# Side-chain swaps in a minibinder against LptE

The target is the LPS assembly lipoprotein LptE from Limobrevibacterium gyesilva.

Target sequence: MGPAEAGLAAVDVGLIPERSGQQLRQALQERLDRSGAALARRYDLTVRLAWNVELLAIEQDSSVTRVRLVGVANWTLTGRDPQRRTLTSGTSRSLDAFNIINEQYFTADLNNQMVQGRVADALAEQITLQLAAYFNKVAASG

Starting binder sequence: MSERERRRAEYERQRRALRRAKRGLERRMQAAAENGDDELYEIFAQIDAKLERVIRVFEGNDGDEPVDLDELIAQ

Predicted structure:
Amino acid sequence: MGPAEAGLAAVDVGLIPERSGQQLRQALQERLDRSGAALARRYDLTVRLAWNVELLAIEQDSSVTRVRLVGVANWTLTGRDPQRRTLTSGTSRSLDAFNIINEQYFTADLNNQMVQGRVADALAEQITLQLAAYFNKVAASG
Amino acid sequence: MSERERRRAEYERQRRALRRAKRGLERRMQAAAENGDDELYEIFAQIDAKLERVIRVFEGNDGDEPVDLDELIAQ
Repeated sequence: MGPAEAGLAAVDVGLIPERSGQQLRQALQERLDRSGAALARRYDLTVRLAWNVELLAIEQDSSVTRVRLVGVANWTLTGRDPQRRTLTSGTSRSLDAFNIINEQYFTADLNNQMVQGRVADALAEQITLQLAAYFNKVAASG
Repeated sequence: MSERERRRAEYERQRRALRRAKRGLERRMQAAAENGDDELYEIFAQIDAKLERVIRVFEGNDGDEPVDLDELIAQ
């Protein structure tokens, strides 16, 4: 087991507020502990997730509003030593788009949830890679 | 139909499309509020604010000159 794999498996992901935060937390947990081994947790990952929206288009003939959803995750990795020191931190950003069809009231909710899920998966992958890089860097430094 | 009449008709089509989109967002915000879905409400509220700006600028021109709606949205 390499240093990144061992480090990732020892990370505890804190609760992330809201439905989309639960999606991100689950996506992170799945990626950080791929082996399923019940390794002792040595690190705490805190994530703040925020959403920004960009208006892309309004299609006059079909009453469609096209929107880009931008997810921004600010995260901090903390050790479980008595000092509770911040070991590293970072920011991940991902985006995707969906349509709102004015006459189909319930599809916008489903489309938003699907896009948030895709963005959460992408953010989780980015954060995992950043954490892996950190653990490899620390191991290389001795 | 005269050139002026064609331009006025296009303005009114675009204006109606913007207003339909605005009403749709307002209904969705109301439903999210009734369901207690704060996260969804905030998403739709951000869209609504941007759409309101677009409508304000678009209607402030009163259809007297052509407006590139796509360019306005991109601002």

All structures and binding effects here are model predictions, and experiments might show something different.

## The first two helices

The first candidate carries Q14H, in the binder's first helix, where glutamine only grazes target Q60. Predicted affinity is essentially unchanged, so the starting sequence remains the working design. The histidine rests against Q60, while binder R20 loses its hydrogen bonds to the target at no evident net cost.

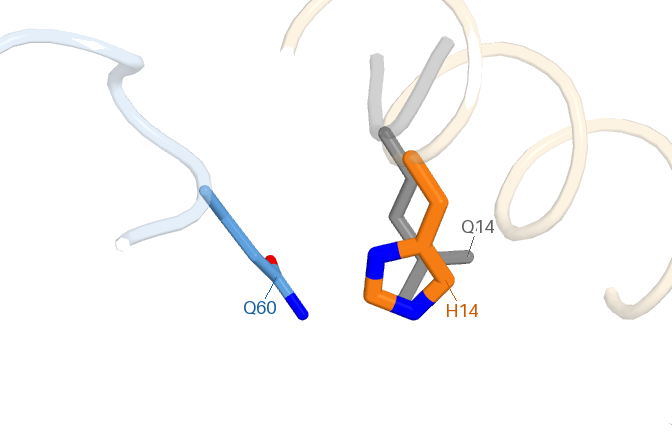
Q14H beside target Q60, with the old side chain in gray, the new one in orange and target residues in blue. In every panel, a dashed line is a polar contact in that particular model; a bond that most other predictions lack is treated as absent in the text.

E39M alters the second helix. The glutamate lies near the like-charged target E18 and hydrogen-bonds to target S20 and the backbone of R19 and S20. Predicted affinity falls sharply. Methionine lies against target W51 but cannot reproduce those bonds, which probably outweigh any relief from charge repulsion.

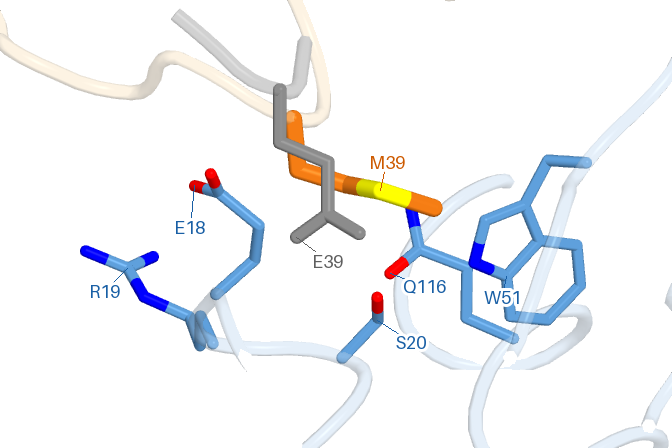
E39M with target E18, R19, S20 and W51.

L18E replaces a first-helix leucine that leans on target I58. This candidate comes out behind in the prediction. Glutamate hardly reaches I58, and a charged group is likely a poor partner for that hydrocarbon side chain.

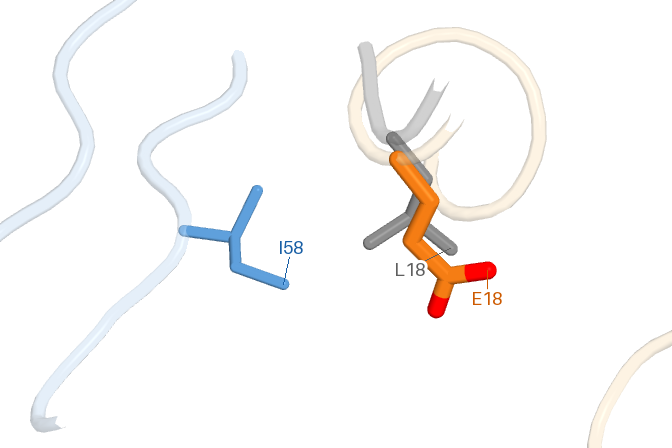
L18E beside target I58.

In E10F/K50N, the binder's E10 starts out hydrogen-bonded to target Q60, and its K50 lies along target V53 and E54. Predicted affinity is lower. F10 now rests on Q60, and N50 contacts target L55 instead. The lost hydrogen bond or the shorter, uncharged residue at 50 could be responsible, but the effects cannot be separated.

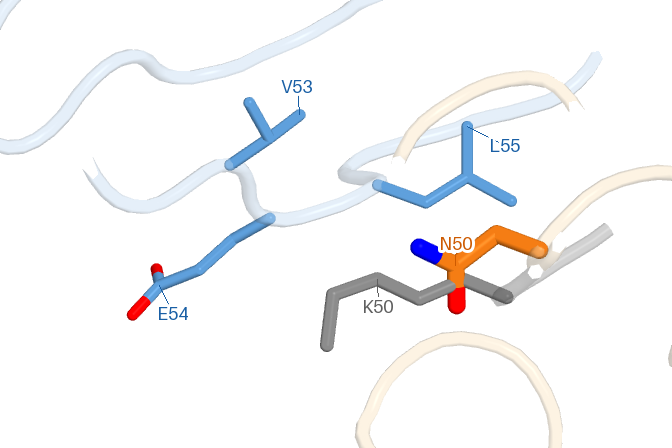
K50N with target V53, E54 and L55.

## The second helix and the target's strands

F44N removes a ring that sits against target I100 and A108. The prediction hardly moves. Asparagine only brushes target D109, while binder I43 picks up target N112 and Q116. Those contacts may compensate, or the ring may contribute little.

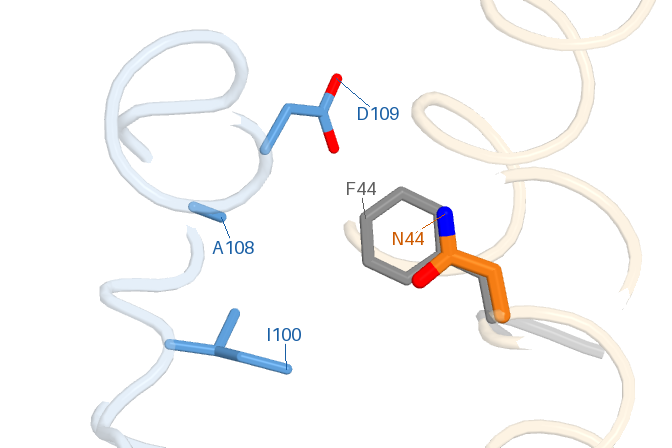
F44N with target I100, A108 and D109.

I43L/I47M changes two residues facing the target's strands: I43 touches W51, V53 and L69, and I47 touches V53 and V67. Predicted affinity falls. L43 keeps only W51, whereas M47 keeps its partners and adds target I100, which binder F44 no longer touches. Shape seems to matter along with hydrophobicity, though neither swap can be blamed alone.

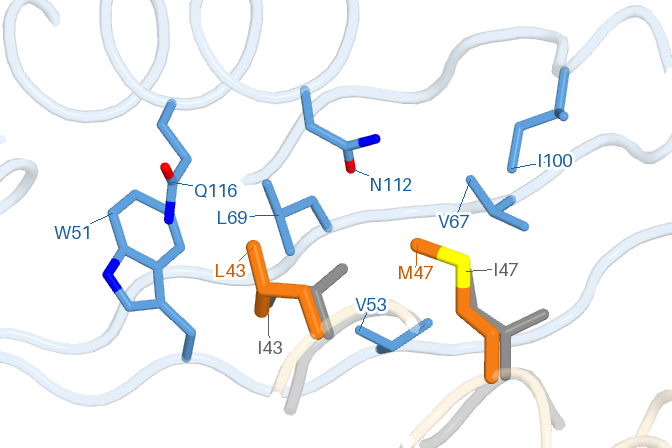
I43L/I47M with target W51, V53, V67, L69 and I100.

## Along the target's loops and strand edge

The next candidate is R20F/I73M. Binder R20 hydrogen-bonds to target S63 and the Q60 backbone, while I73, in the third helix, covers target L55 through I58. Predicted affinity holds steady. F20 settles against target S63 and N102, bonding to N102 through its own backbone, and M73 covers the same stretch as before. The new contacts plausibly stand in for the old.

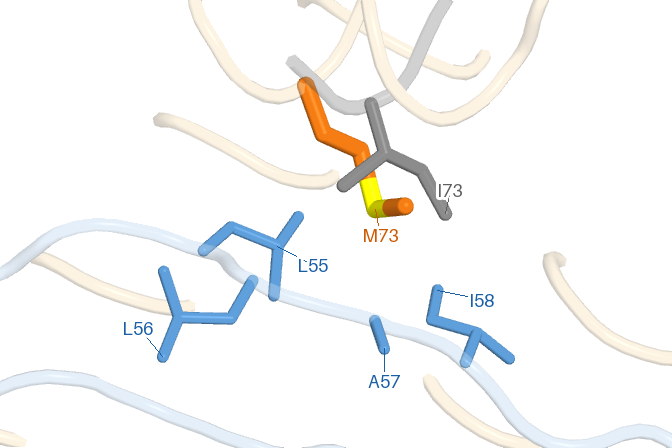
I73M with target L55, L56, A57 and I58.

R28E/E39D reverses one charge and shortens the acid beside target R19 and S20. Binder R28 lies on target I100 and A108 and hydrogen-bonds to the backbone of I101 and Q104. The pair comes out behind in the prediction. E28 only skims target Q104 and Y105, and cannot donate hydrogen bonds as arginine does. D39 keeps the backbone bonds but loses the one to the S20 side chain, so either swap may contribute.

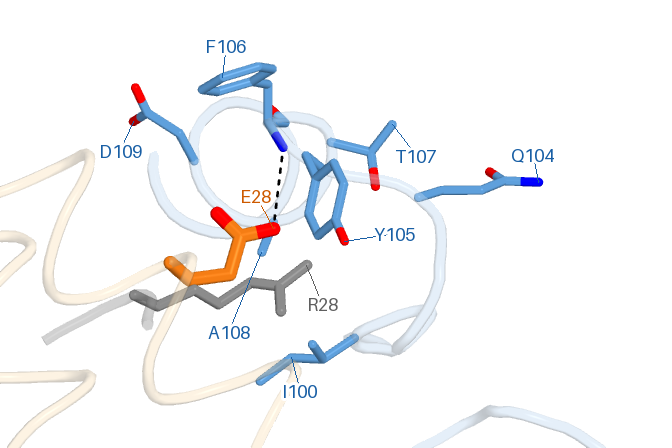
R28E with target I100, Q104, Y105, A108 and D109.

D37E/I73K lengthens a binder loop residue that forms a salt bridge with target R19, and puts a charge where isoleucine covers target L55 through I58. Predicted affinity is lower. The salt bridge survives, while K73 bonds to the L56 backbone but loses I58. Lysine on this largely nonpolar stretch is a plausible cause, although it is not tested alone.

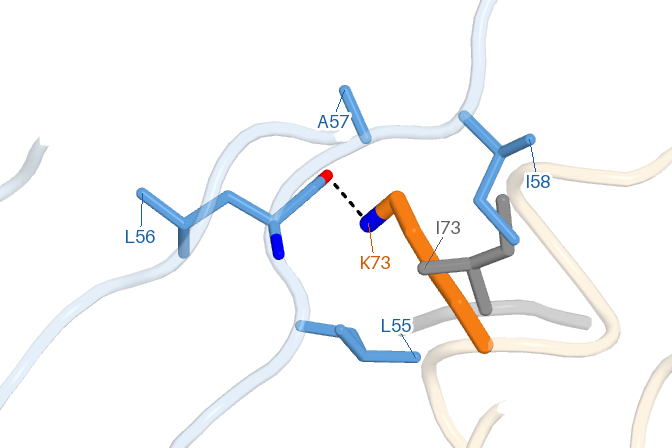
I73K with target L55, L56, A57 and I58.

A17V enlarges a first-helix residue that touches target Q60. The candidate comes out level in the prediction. Valine keeps Q60 and adds target S62, so this polar patch seems to accommodate the bulk without rewarding it.

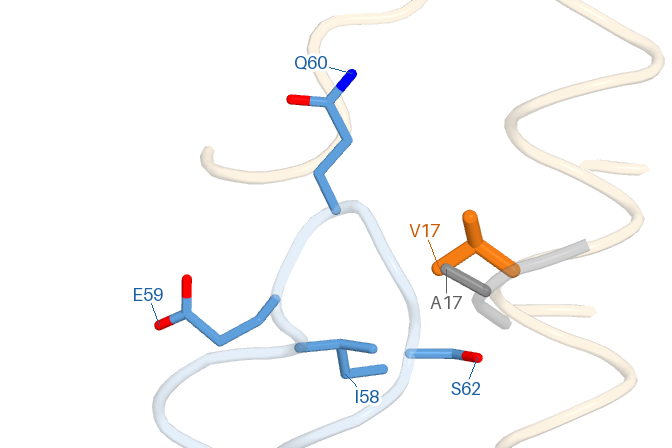
A17V with target I58, E59, Q60 and S62.

R27Y/R28I replaces neighboring arginines in the first helix. R27 lies against target Y105 and hydrogen-bonds to it, and R28 grips the target around I100 to A108. Predicted affinity is far lower. The model cannot place this binder reliably, so no new contacts can be described. Together with R28E/E39D, this suggests that arginine suits position 28, though both candidates include another swap.

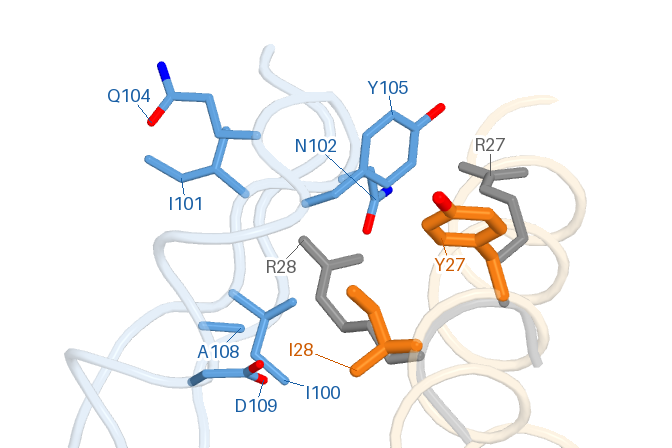
R27Y/R28I laid onto the earlier design's pose, with target I100, I101, Q104, Y105 and A108.

## Across the face of the second helix

K50R exchanges one long, positive side chain for another beside target V53 and E54. Predicted affinity stays about the same, leaving the starting sequence as the working design. Arginine bonds to the V53 backbone and rests on target L55, apparently an even trade.

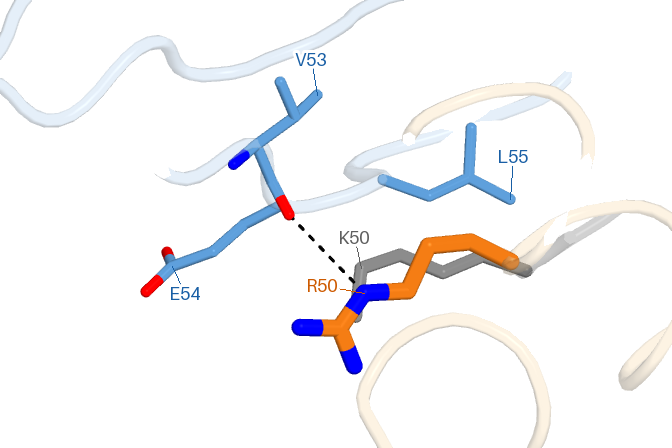
K50R with target V53, E54 and L55.

L40W enlarges a second-helix residue that touches target D109 and N112. Predicted affinity rises, and this candidate becomes the working design. Tryptophan keeps N112, reaches target L69, F98 and Q116, and hydrogen-bonds to Q116. Its broad ring and NH group likely suit a site with both hydrophobic and polar walls that leucine leaves partly unfilled.

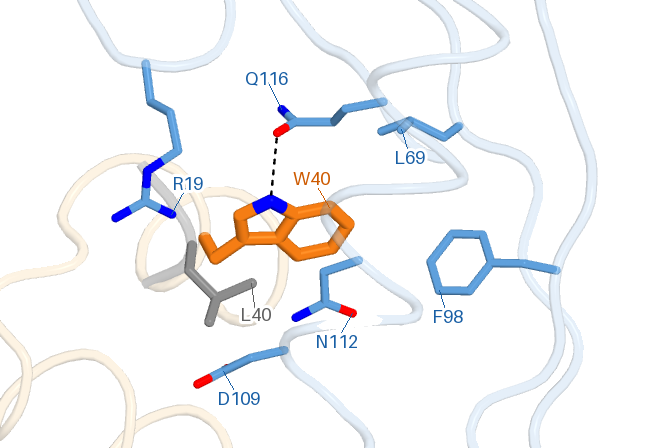
L40W with target L69, F98, D109, N112 and Q116.

Q14N/F44Y is built on that design, where binder Q14 grazes target Q60 and F44 touches target I100. There is no clear change in predicted affinity, and the swaps are not kept. N14 hydrogen-bonds to Q60, while Y44 keeps I100 and bonds to target N112. New hydrogen bonds may gain little when they merely replace bonds to water.

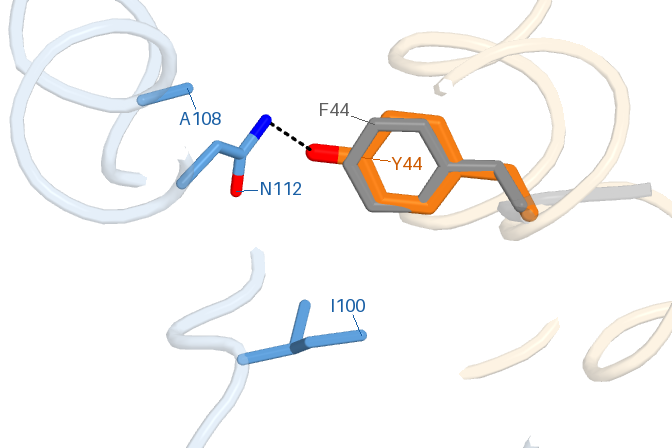
F44Y with target I100, A108 and N112.

Q46E puts a charge on a binder residue that rests on target V53 and hydrogen-bonds to the backbone of W51 and V53. The prediction is about even, and Q46 stays. Glutamate keeps the V53 packing but loses the bonds, so they appear dispensable.

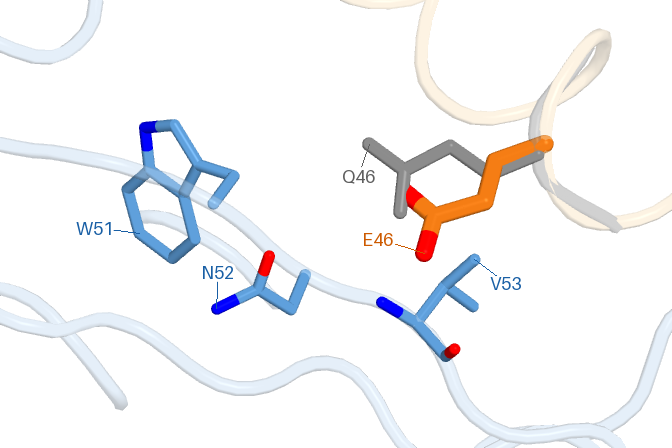
Q46E with target W51, N52 and V53.

E39K reverses the charge beside target E18, replacing the glutamate that still hydrogen-bonds to target S20. This candidate comes out behind the working design in the prediction. Lysine forms a salt bridge with E18 and touches target W51, but gives up the S20 bonds. As with methionine, the likely lesson is that accepting hydrogen bonds matters more here than avoiding a nearby like charge.

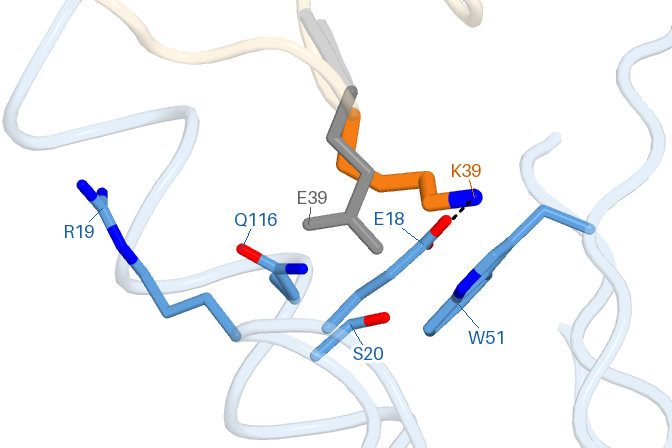
E39K with target E18, R19, S20 and W51.

N35R/I47V pairs a swap in the first helix, where N35 has no lasting contact with the target, with a trim of I47, which touches target V53 and V67. Predicted affinity is higher, and both swaps enter the working design. R35 forms a salt bridge with target D109, and V47 keeps both hydrophobic partners. The new charge pair is an appealing explanation, but neither swap is tested alone.

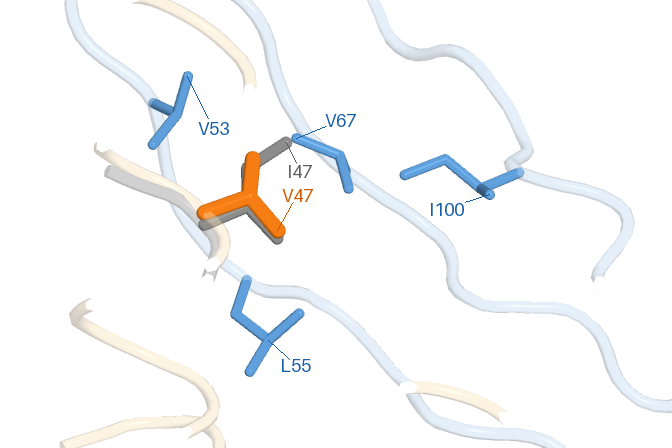
I47V with target V53, L55, V67 and I100.

## The resulting complex

The best design overall carries N35R/L40W/I47V. Its predicted affinity is far higher than that of the starting binder, and its interface is modelled with confidence.

Final binder sequence: MSERERRRAEYERQRRALRRAKRGLERRMQAAAERGDDEWYEIFAQVDAKLERVIRVFEGNDGDEPVDLDELIAQ

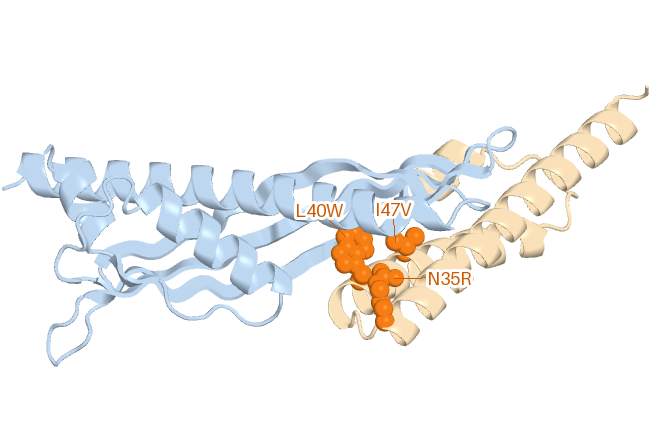
The final complex, with the target in pale blue, the binder in pale orange and the changed side chains as orange spheres.

## What LptE wants from a binder

The predictions favor a second helix with well-fitted hydrophobic side chains. The clearest gain is tryptophan at binder position 40, spanning target L69, F98, N112 and Q116. Beside it, branched residues at 43 and 47 cover target W51, V53, V67 and L69. Nonpolar residues at binder 18 and 73 suit target I58 and its neighbors.

Around this core, the predictions favor glutamate at binder 39, accepting hydrogen bonds from target S20. With less certainty, since the evidence comes from paired swaps, they favor arginines at 27 and 28 against the target's I100 to A108 segment, and at 35 opposite target D109. An acid at binder 37 pairs with target R19 in both forms tried.

Binder positions 14, 17, 44 and 46 tolerate the swaps tried, and 50 accepts lysine or arginine. The predictions argue against placing a charge on target I58, trading away the hydrogen bonds of binder E39, or removing R27 and R28 together.